# Substitutions in a minibinder against a DUF3081 domain-containing protein

The target is a DUF3081 domain-containing protein from *Mammaliicoccus*.

Target sequence: MDKTRLVNLANDLMIKQIYSGLECSIGTWLFDDGTFSIQLTHLDDRYEYNNETLRIYEWQSDEQILSTFEQMKDVIAGERLITNE

Starting binder, the first reference: SRQLEAFIALAADYYGISPDEVREAIREAAAETPGLTETRFLRAIESEFFDATLFSPLSFGELAAKMVKSASRLPGVGEQMQRLFDKLEARRQ

Structure prediction before any mutation:
């Protein structure tokens, strides 16, 4: 996925977070080669360590990126918890 | 990277081995297990380590388990991460 498109996904997640009221953190991690990842950390006591994280790496396929992005949206909407399924 | 070096130092201390032995275990786990290239695996370790420590203090065992669980959301990466910790345990002094 091109970098501008990926940045737009991150922005969309941040907007959704702000209006959702969900206890979560959204951010990016910049690697030394200039690539980055997007992460969503959801804080909830139903998790074993009271939080879980979904992550998108820039080098993933478009299909993997968009699939994780849909999951992130579902979590922010309160429709599911983060799972390995 | 600062976070990757922090992980290597913490693991070396926990297992009683040298940082170079931790680096070797990382290379072996990536080479032996289908998943990410070594370079991408190092980046996964860096980011997963940062995430695991960000919102709560964890013991090393809890941190390792959390890193494996989170990495398992990517094809093959959970297995690479588990293989890393298995190799570190085998090297424990």
């Amino acid at each position: 996925m091109d970098k501008t498109r990926l940045v737009n996904l991150a922005n969309d997640l941040m907007i959704k977070q702000i209006y959702s009221g969900l206890e979560c953190s959204i951010g990016t991690w910049l690697f030394d080669d200039g690539t980055f990842s997007i992460q969503l950390t959801h804080l909830d006591d139903r998790y074993e360590y009271n939080n879980e994280t979904l992550r998108i790496y820039e080098w993933q396929s478009d299909e993997q990126i968009l699939s994780t992005f849909e999951q992130m949206k579902d979590v922010i909407a309160g429709e599911r918890l983060i799972t390995n399924e | 990277s600062r976070q990757l070096e922090a992980f290597i130092a913490l693991a070396a201390d926990y297992y009683g081995i040298s940082p170079d032995e931790v680096r070797e275990a990382i290379r072996e786990a990536a080479a032996e297990t289908p998943g990410l290239t070594e370079t991408r695996f190092l980046r996964a370790i860096e980011s997963e380590f940062f995430d695991a420590t960000l919102f709560s203090p964890l013991s090393f065992g809890e941190l390792a388990a959390k890193m494996v669980k989170s990495a398992s959301r990517l094809p093959g990466v959970g297995e690479q991460m588990q293989r890393l910790f298995d190799k570190l345990e085998a090297r424990r002094q």

All structures and binding outcomes here are computed predictions, not measurements.

## Mutant 1: p.Arg40Met, p.Ser47Trp, p.Arg73Thr

Binder Arg40 rests on target Trp59, Ser47 contacts target Phe31, Arg55 and Tyr57, and Arg73 bonds to target Glu52, Thr53 and Asn84. By the model, the mutant is far less likely to bind. No reliable pose emerges; tryptophan may crowd the serine's site, and threonine may fall short of the arginine's partners.

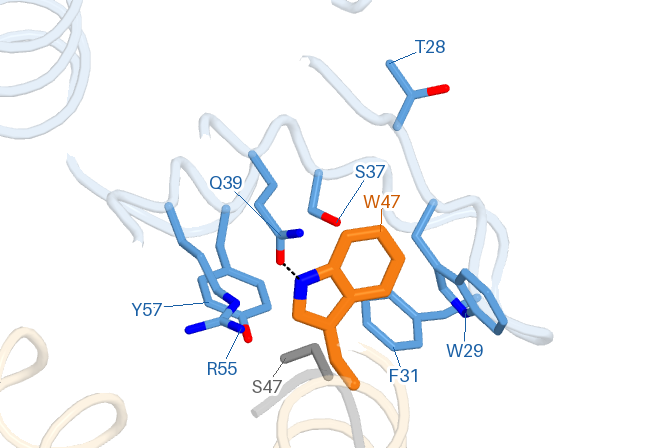
Binder p.Ser47Trp, old side chain gray and new orange, with target residues including Phe31, Arg55 and Tyr57 in blue. Dashes in these pictures mark polar contacts in a single prediction; the discussion ignores those that don't recur across predictions.

## Mutant 2: p.Lys66Ile, p.Ser72Asn, p.Leu74Arg

Binder Lys66 touches target Tyr49 and hydrogen-bonds to target Asn51, Ser72 grazes target Asn84, and Leu74 lies against target Tyr57. Predicted binding becomes far less likely. The binder cannot be placed with confidence, so contacts offer no explanation.

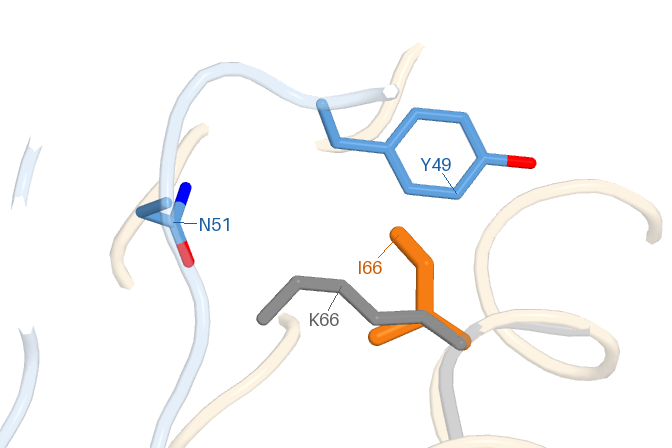
Binder p.Lys66Ile, overlaid on the reference pose, beside target Tyr49 and Asn51.

## Mutant 3: p.Gly61Ala, p.Glu62Gln

In binder helix 4, Gly61 has no lasting target contact and Glu62 leans on target Tyr49. The model finds binding about as likely as before, and the reference stays. Ala61 gains no partner, while Gln62 keeps the tyrosine contact, which apparently needs no negative charge.

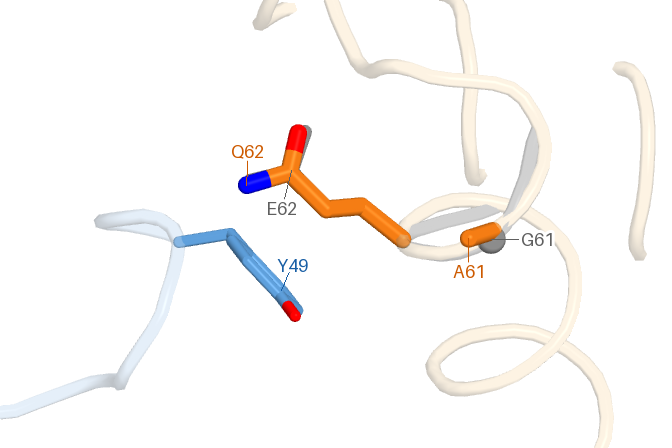
Binder p.Glu62Gln and p.Gly61Ala with target Tyr49.

## Mutant 4: p.Ser47Glu, p.Glu62Tyr

Binder Ser47 sits among target Phe31, Arg55 and Tyr57, and Glu62 meets target Tyr49. This pair is far less likely to bind in the model, with no dependable pose. Burying a glutamate among aromatic rings could be costly, though the added tyrosine may also interfere.

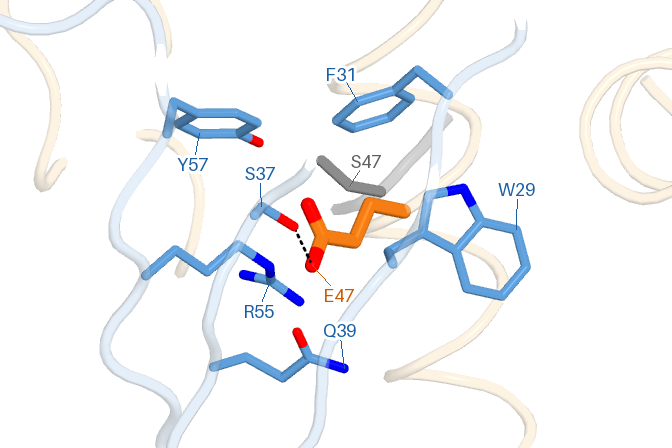
Binder p.Ser47Glu with target Trp29, Phe31, Arg55 and Tyr57.

## Mutant 5: p.Leu36Val, p.Ser47Pro, p.Lys66Arg

Binder Leu36 touches target Trp59, Ser47 hydrogen-bonds to target Arg55 and Tyr57, and Lys66 meets target Tyr49 and Asn51. The predicted chance of binding is essentially unchanged, so the reference holds. Val36 and Arg66 keep their partners, the arginine adding a hydrogen bond to target Thr53. Pro47 loses the serine's bonds but nestles against target Trp29, Phe31 and Arg55, suggesting that compactness matters more there.

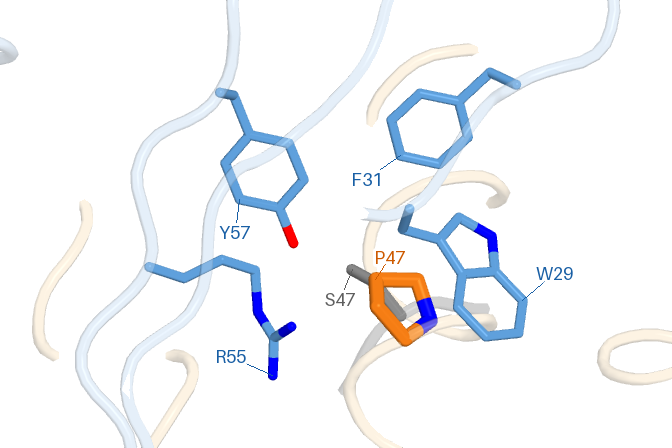
Binder p.Ser47Pro with target Trp29, Phe31, Arg55 and Tyr57.

## Mutant 6: p.Arg40Val, p.Leu58Ile

Binder Arg40 lies against target Trp59, and loop residue Leu58 against target Tyr49. The model rates binding far less likely and gives no trustworthy pose. Both new side chains branch near the backbone, which might strain the local structure.

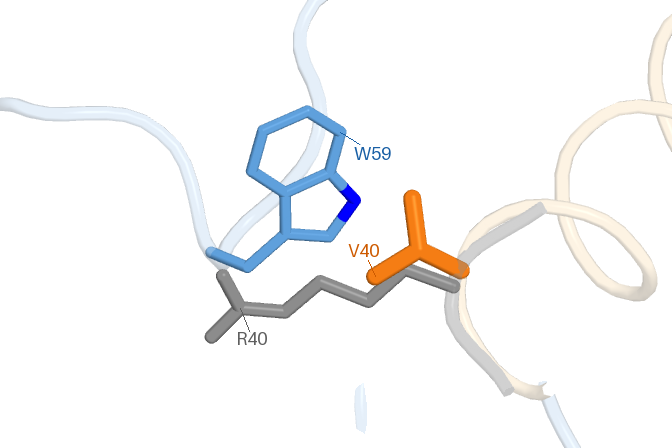
Binder p.Arg40Val with target Trp59.

## Mutant 7: p.Asp51Thr, p.Pro57Asp

Binder Asp51, in helix 3, touches target Thr53 and forms a salt bridge with target Arg55; loop residue Pro57 has no steady partner. The mutant is far more likely to bind, by the model, and becomes the reference.

Thr51 hydrogen-bonds to target Arg55, which also gains contacts from binder Ser47 and Glu48. The backbone of binder Phe55 now bonds to target Asn51, although its ring leaves target Leu43. The helix may seat better around the arginine, or Asp57, despite making no steady contact, may reshape the loop.

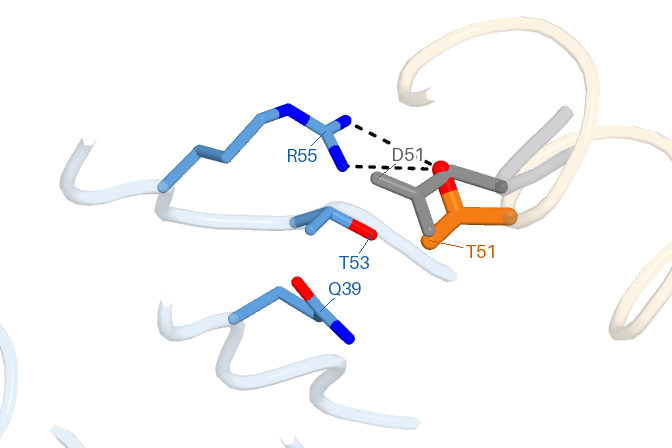
Binder p.Asp51Thr with target Gln39, Thr53 and Arg55.

## Mutant 8: p.Arg40Gln, p.Phe55Tyr, p.Lys66Arg

Binder Arg40 meets target Trp59, Phe55 covers target Ser25 and Thr41, and Lys66 contacts target Tyr49 and Asn51. Binding is predicted to be less likely. Tyr55 hydrogen-bonds to target Ser25, Arg66 pairs with target Glu52, and Gln40 keeps the tryptophan contact. However, binder Ser47 and Glu48 lose their recently gained contacts with target Arg55, perhaps outweighing these additions.

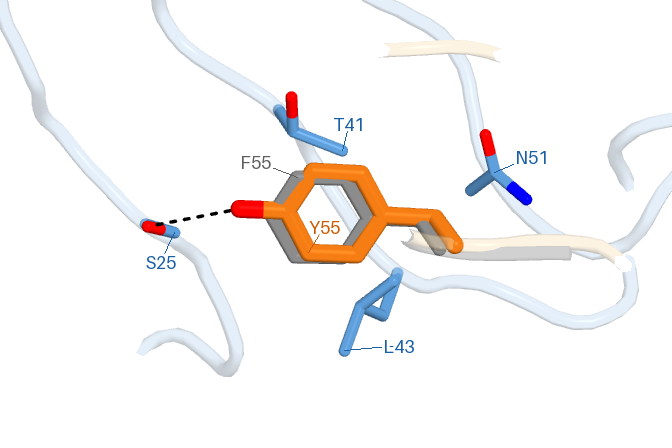
Binder p.Phe55Tyr with target Ser25, Thr41, Leu43 and Asn51.

## Mutant 9: p.Arg40Ala, p.Phe55His

Binder Arg40 again starts on target Trp59, and Phe55 on target Ser25 and Thr41. The model judges this mutant less likely to bind. Ala40 loses the tryptophan, and His55 hydrogen-bonds to target Thr41 but leaves target Ser25. Reduced packing at either site could be responsible.

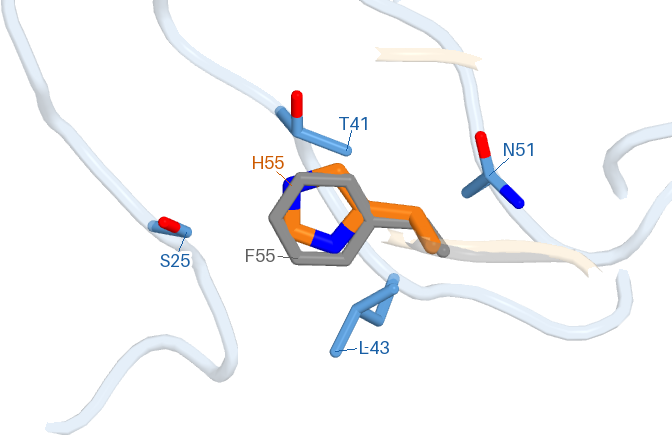
Binder p.Phe55His with target Ser25, Thr41, Leu43 and Asn51.

## Mutant 10: p.Arg40Gln, p.Arg43His, p.Glu62Gln

Binder Arg43 rests on target Phe31 and forms a salt bridge with target Asp33. Binder Arg40 and Glu62 touch target Trp59 and Tyr49, respectively. Modelled binding becomes more likely, and all three substitutions enter the reference.

Both glutamines retain their partners. His43 contacts target Phe31 and Tyr57 and hydrogen-bonds to target Asp33 and Trp59. A polar ring plausibly suits this aromatic and acidic patch, though its contribution is not isolated.

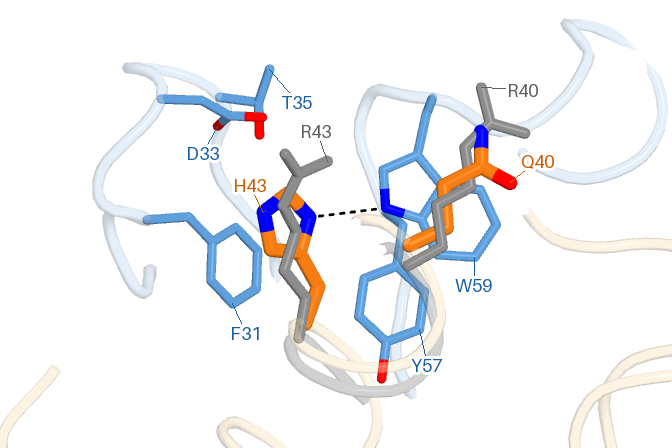
Binder p.Arg43His and p.Arg40Gln with target Phe31, Asp33, Tyr57 and Trp59.

## Mutant 11: p.Phe50Tyr, p.Leu74Glu

Binder Phe50 lies against target Trp29, and Leu74 against target Tyr57 and Gln60. The mutant is about as likely to bind, by the model, and is not kept. Tyr50 preserves the ring contact while Glu74 only brushes the target, hinting that the leucine's packing is dispensable.

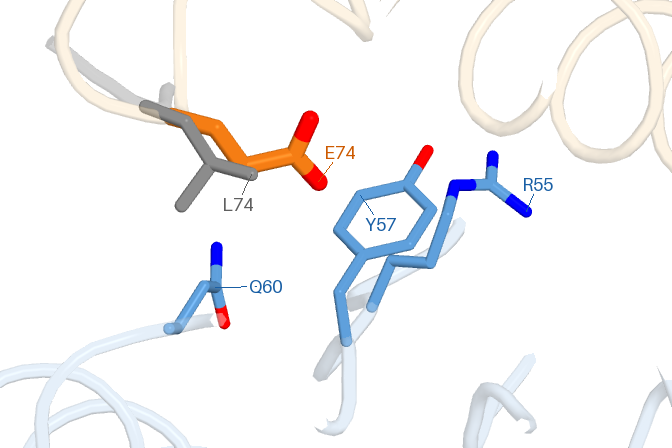
Binder p.Leu74Glu with target Arg55, Tyr57 and Gln60.

## Mutant 12: p.Gln40Leu, p.His43Phe, p.Leu58Trp

Binder Gln40 touches target Trp59, His43 hydrogen-bonds to target Asp33 and Trp59, and Leu58 meets target Tyr49. The model makes binding far less likely. Leu40 and Trp58 keep their partners, but Phe43 sits against target Phe31 and Asp33 without hydrogen bonds. Binder Phe55 and Lys66 also lose bonds to target Asn51. Unsatisfied polar groups at either patch may explain the drop.

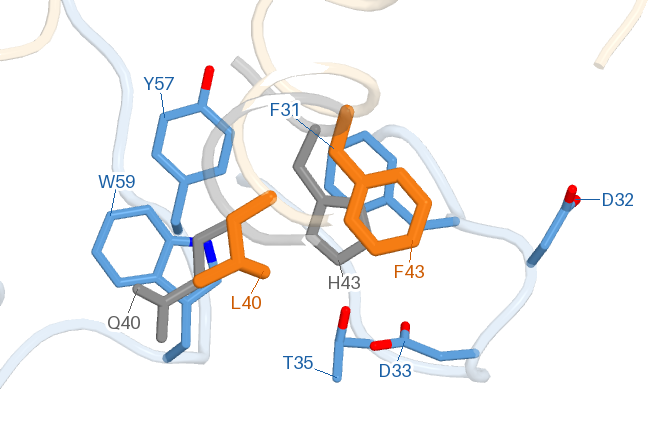
Binder p.His43Phe and p.Gln40Leu with target Phe31, Asp33 and Trp59.

## Mutant 13: p.Gln40Ile, p.Lys66Arg

Binder Gln40 contacts target Trp59, while Lys66 bonds to target Asn51 and Glu52. This mutant is computed to be less likely to bind. Ile40 stays on the tryptophan, but binder Leu36 leaves it. Arg66 holds target Asn51 without the salt bridge to target Glu52. Several small losses may add up.

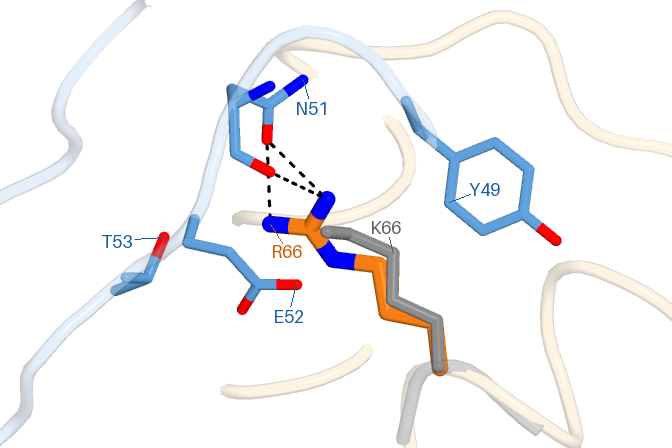
Binder p.Lys66Arg with target Tyr49, Asn51, Glu52 and Thr53.

## Mutant 14: p.Ala44Asn, p.Phe50Arg

In binder helix 3, Ala44 scarcely reaches target Tyr57, and Phe50 rests on target Trp29. The model finds the mutant more likely to bind, making it the reference.

Asn44 hydrogen-bonds to the tyrosine. Arg50 stays on the tryptophan, possibly through cation–π attraction, and hydrogen-bonds to target Gln39. The backbone of binder Ser1 also engages target Asp32. Added polar bonds probably help, but the substitutions cannot be credited separately.

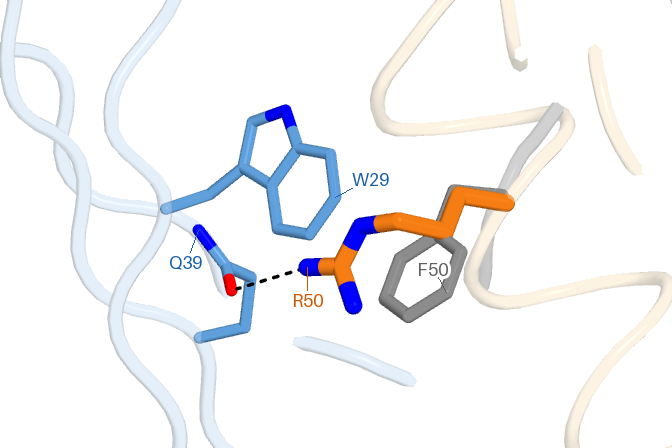
Binder p.Phe50Arg with target Trp29 and Gln39.

## Mutant 15: p.Asn44Gly, p.Glu46Asp

Binder Asn44 hydrogen-bonds to target Tyr57, and Glu46 to target Trp29. Shortening both leaves predicted binding less likely. Both bonds disappear, although Asp46 still touches target Phe31. Lost reach is a likely cause, and glycine may also loosen the helix.

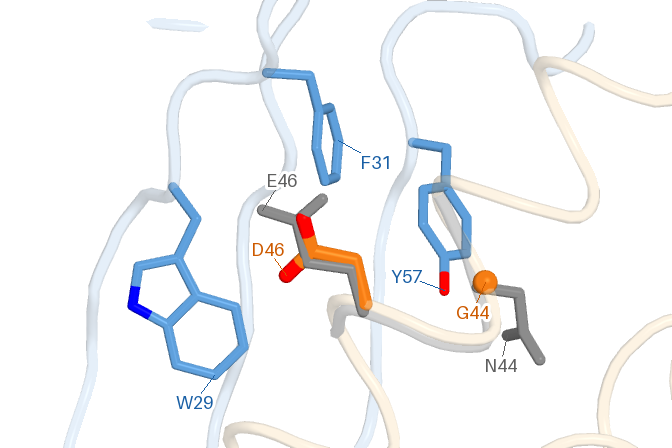
Binder p.Glu46Asp and p.Asn44Gly with target Trp29, Phe31 and Tyr57.

## Mutant 16: p.His43Glu, p.Glu46Ala, p.Glu48Gln

Binder His43 bonds to target Asp33 and Trp59, Glu46 to target Trp29, and Glu48 to target Arg55. By the model, binding is far less likely. Glu43 keeps its tryptophan bond but puts negative charge beside target Asp33. Ala46 loses contact, and Gln48 touches the arginine without a salt bridge. Repulsion and lost bonds may both contribute.

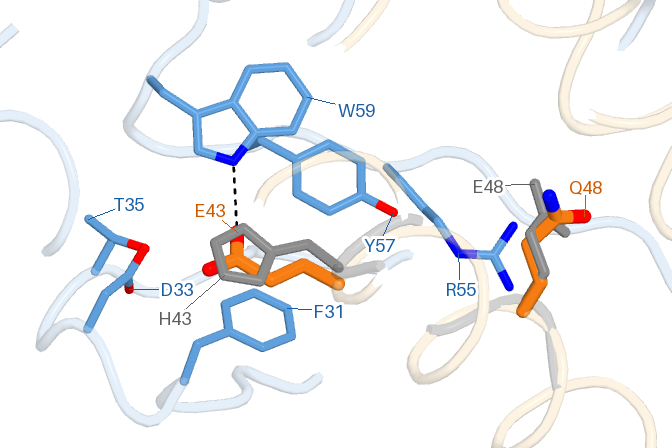
Binder p.His43Glu and p.Glu48Gln with target Asp33, Arg55 and Trp59.

## Mutant 17: p.Ser1Ala, p.Phe55Ile

Binder Ser1 bonds through its backbone to target Asp32, and Phe55 spans target Ser25, Thr41, Leu43 and Asn51. The mutant comes out less likely to bind in the model. Ala1 keeps its bond, whereas Ile55 leaves target Ser25 and Leu43 and loses the backbone bond to target Asn51. A branched side chain may cover this surface less well than a flat ring.

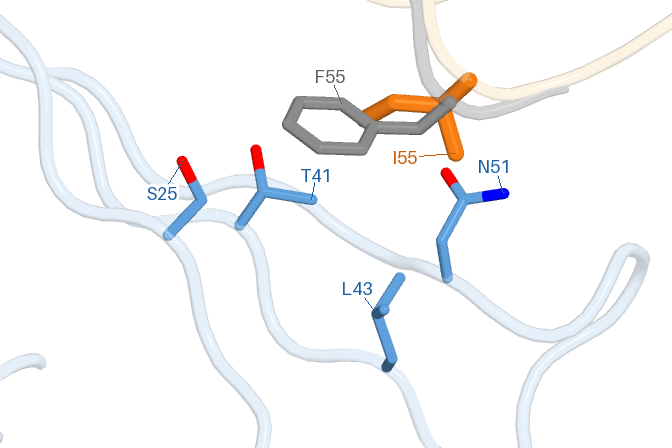
Binder p.Phe55Ile with target Ser25, Thr41, Leu43 and Asn51.

## The resulting design

Mutant 14 is the best overall and, by the model, is far more likely to bind than the start. It carries p.Arg40Gln, p.Arg43His, p.Ala44Asn, p.Phe50Arg, p.Asp51Thr, p.Pro57Asp and p.Glu62Gln, and its interface is confidently predicted.

Final sequence: SRQLEAFIALAADYYGISPDEVREAIREAAAETPGLTETQFLHNIESEFRTATLFSDLSFGQLAAKMVKSASRLPGVGEQMQRLFDKLEARRQ

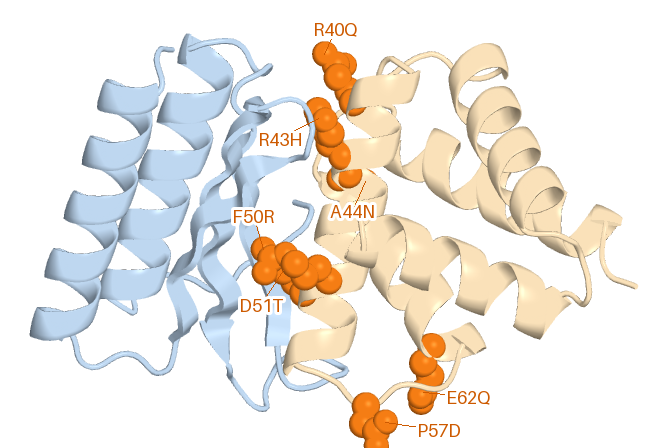
The final complex, target pale blue and binder pale orange, with side chains that differ from the start as orange spheres.

## What this target wants

The predictions favor a binder whose helix 3 combines packing with hydrogen bonds across the target's strands. Because substitutions come in groups, each positional preference is an inference.

Favored binder residues are a polar ring, His43, for target Asp33 and Trp59; Asn44 and Glu46, long enough to reach target Tyr57 and Trp29; and Arg50 for target Trp29 and Gln39. Around target Arg55, the model prefers a compact residue at binder position 47, acidic Glu48 and neutral Thr51, the last accompanied by Asp57 in the loop. Binder Phe55 covers the patch around target Thr41, while Lys66 and Arg73 supply long, basic side chains for target Asn51 and Glu52.

The predictions argue against tryptophan or glutamate at binder position 47, phenylalanine or glutamate at 43, shortened side chains at 44 and 46, and replacing Phe55. Every mutant with a nonpolar residue at binder position 40 also fares worse, even when its contact with target Trp59 survives.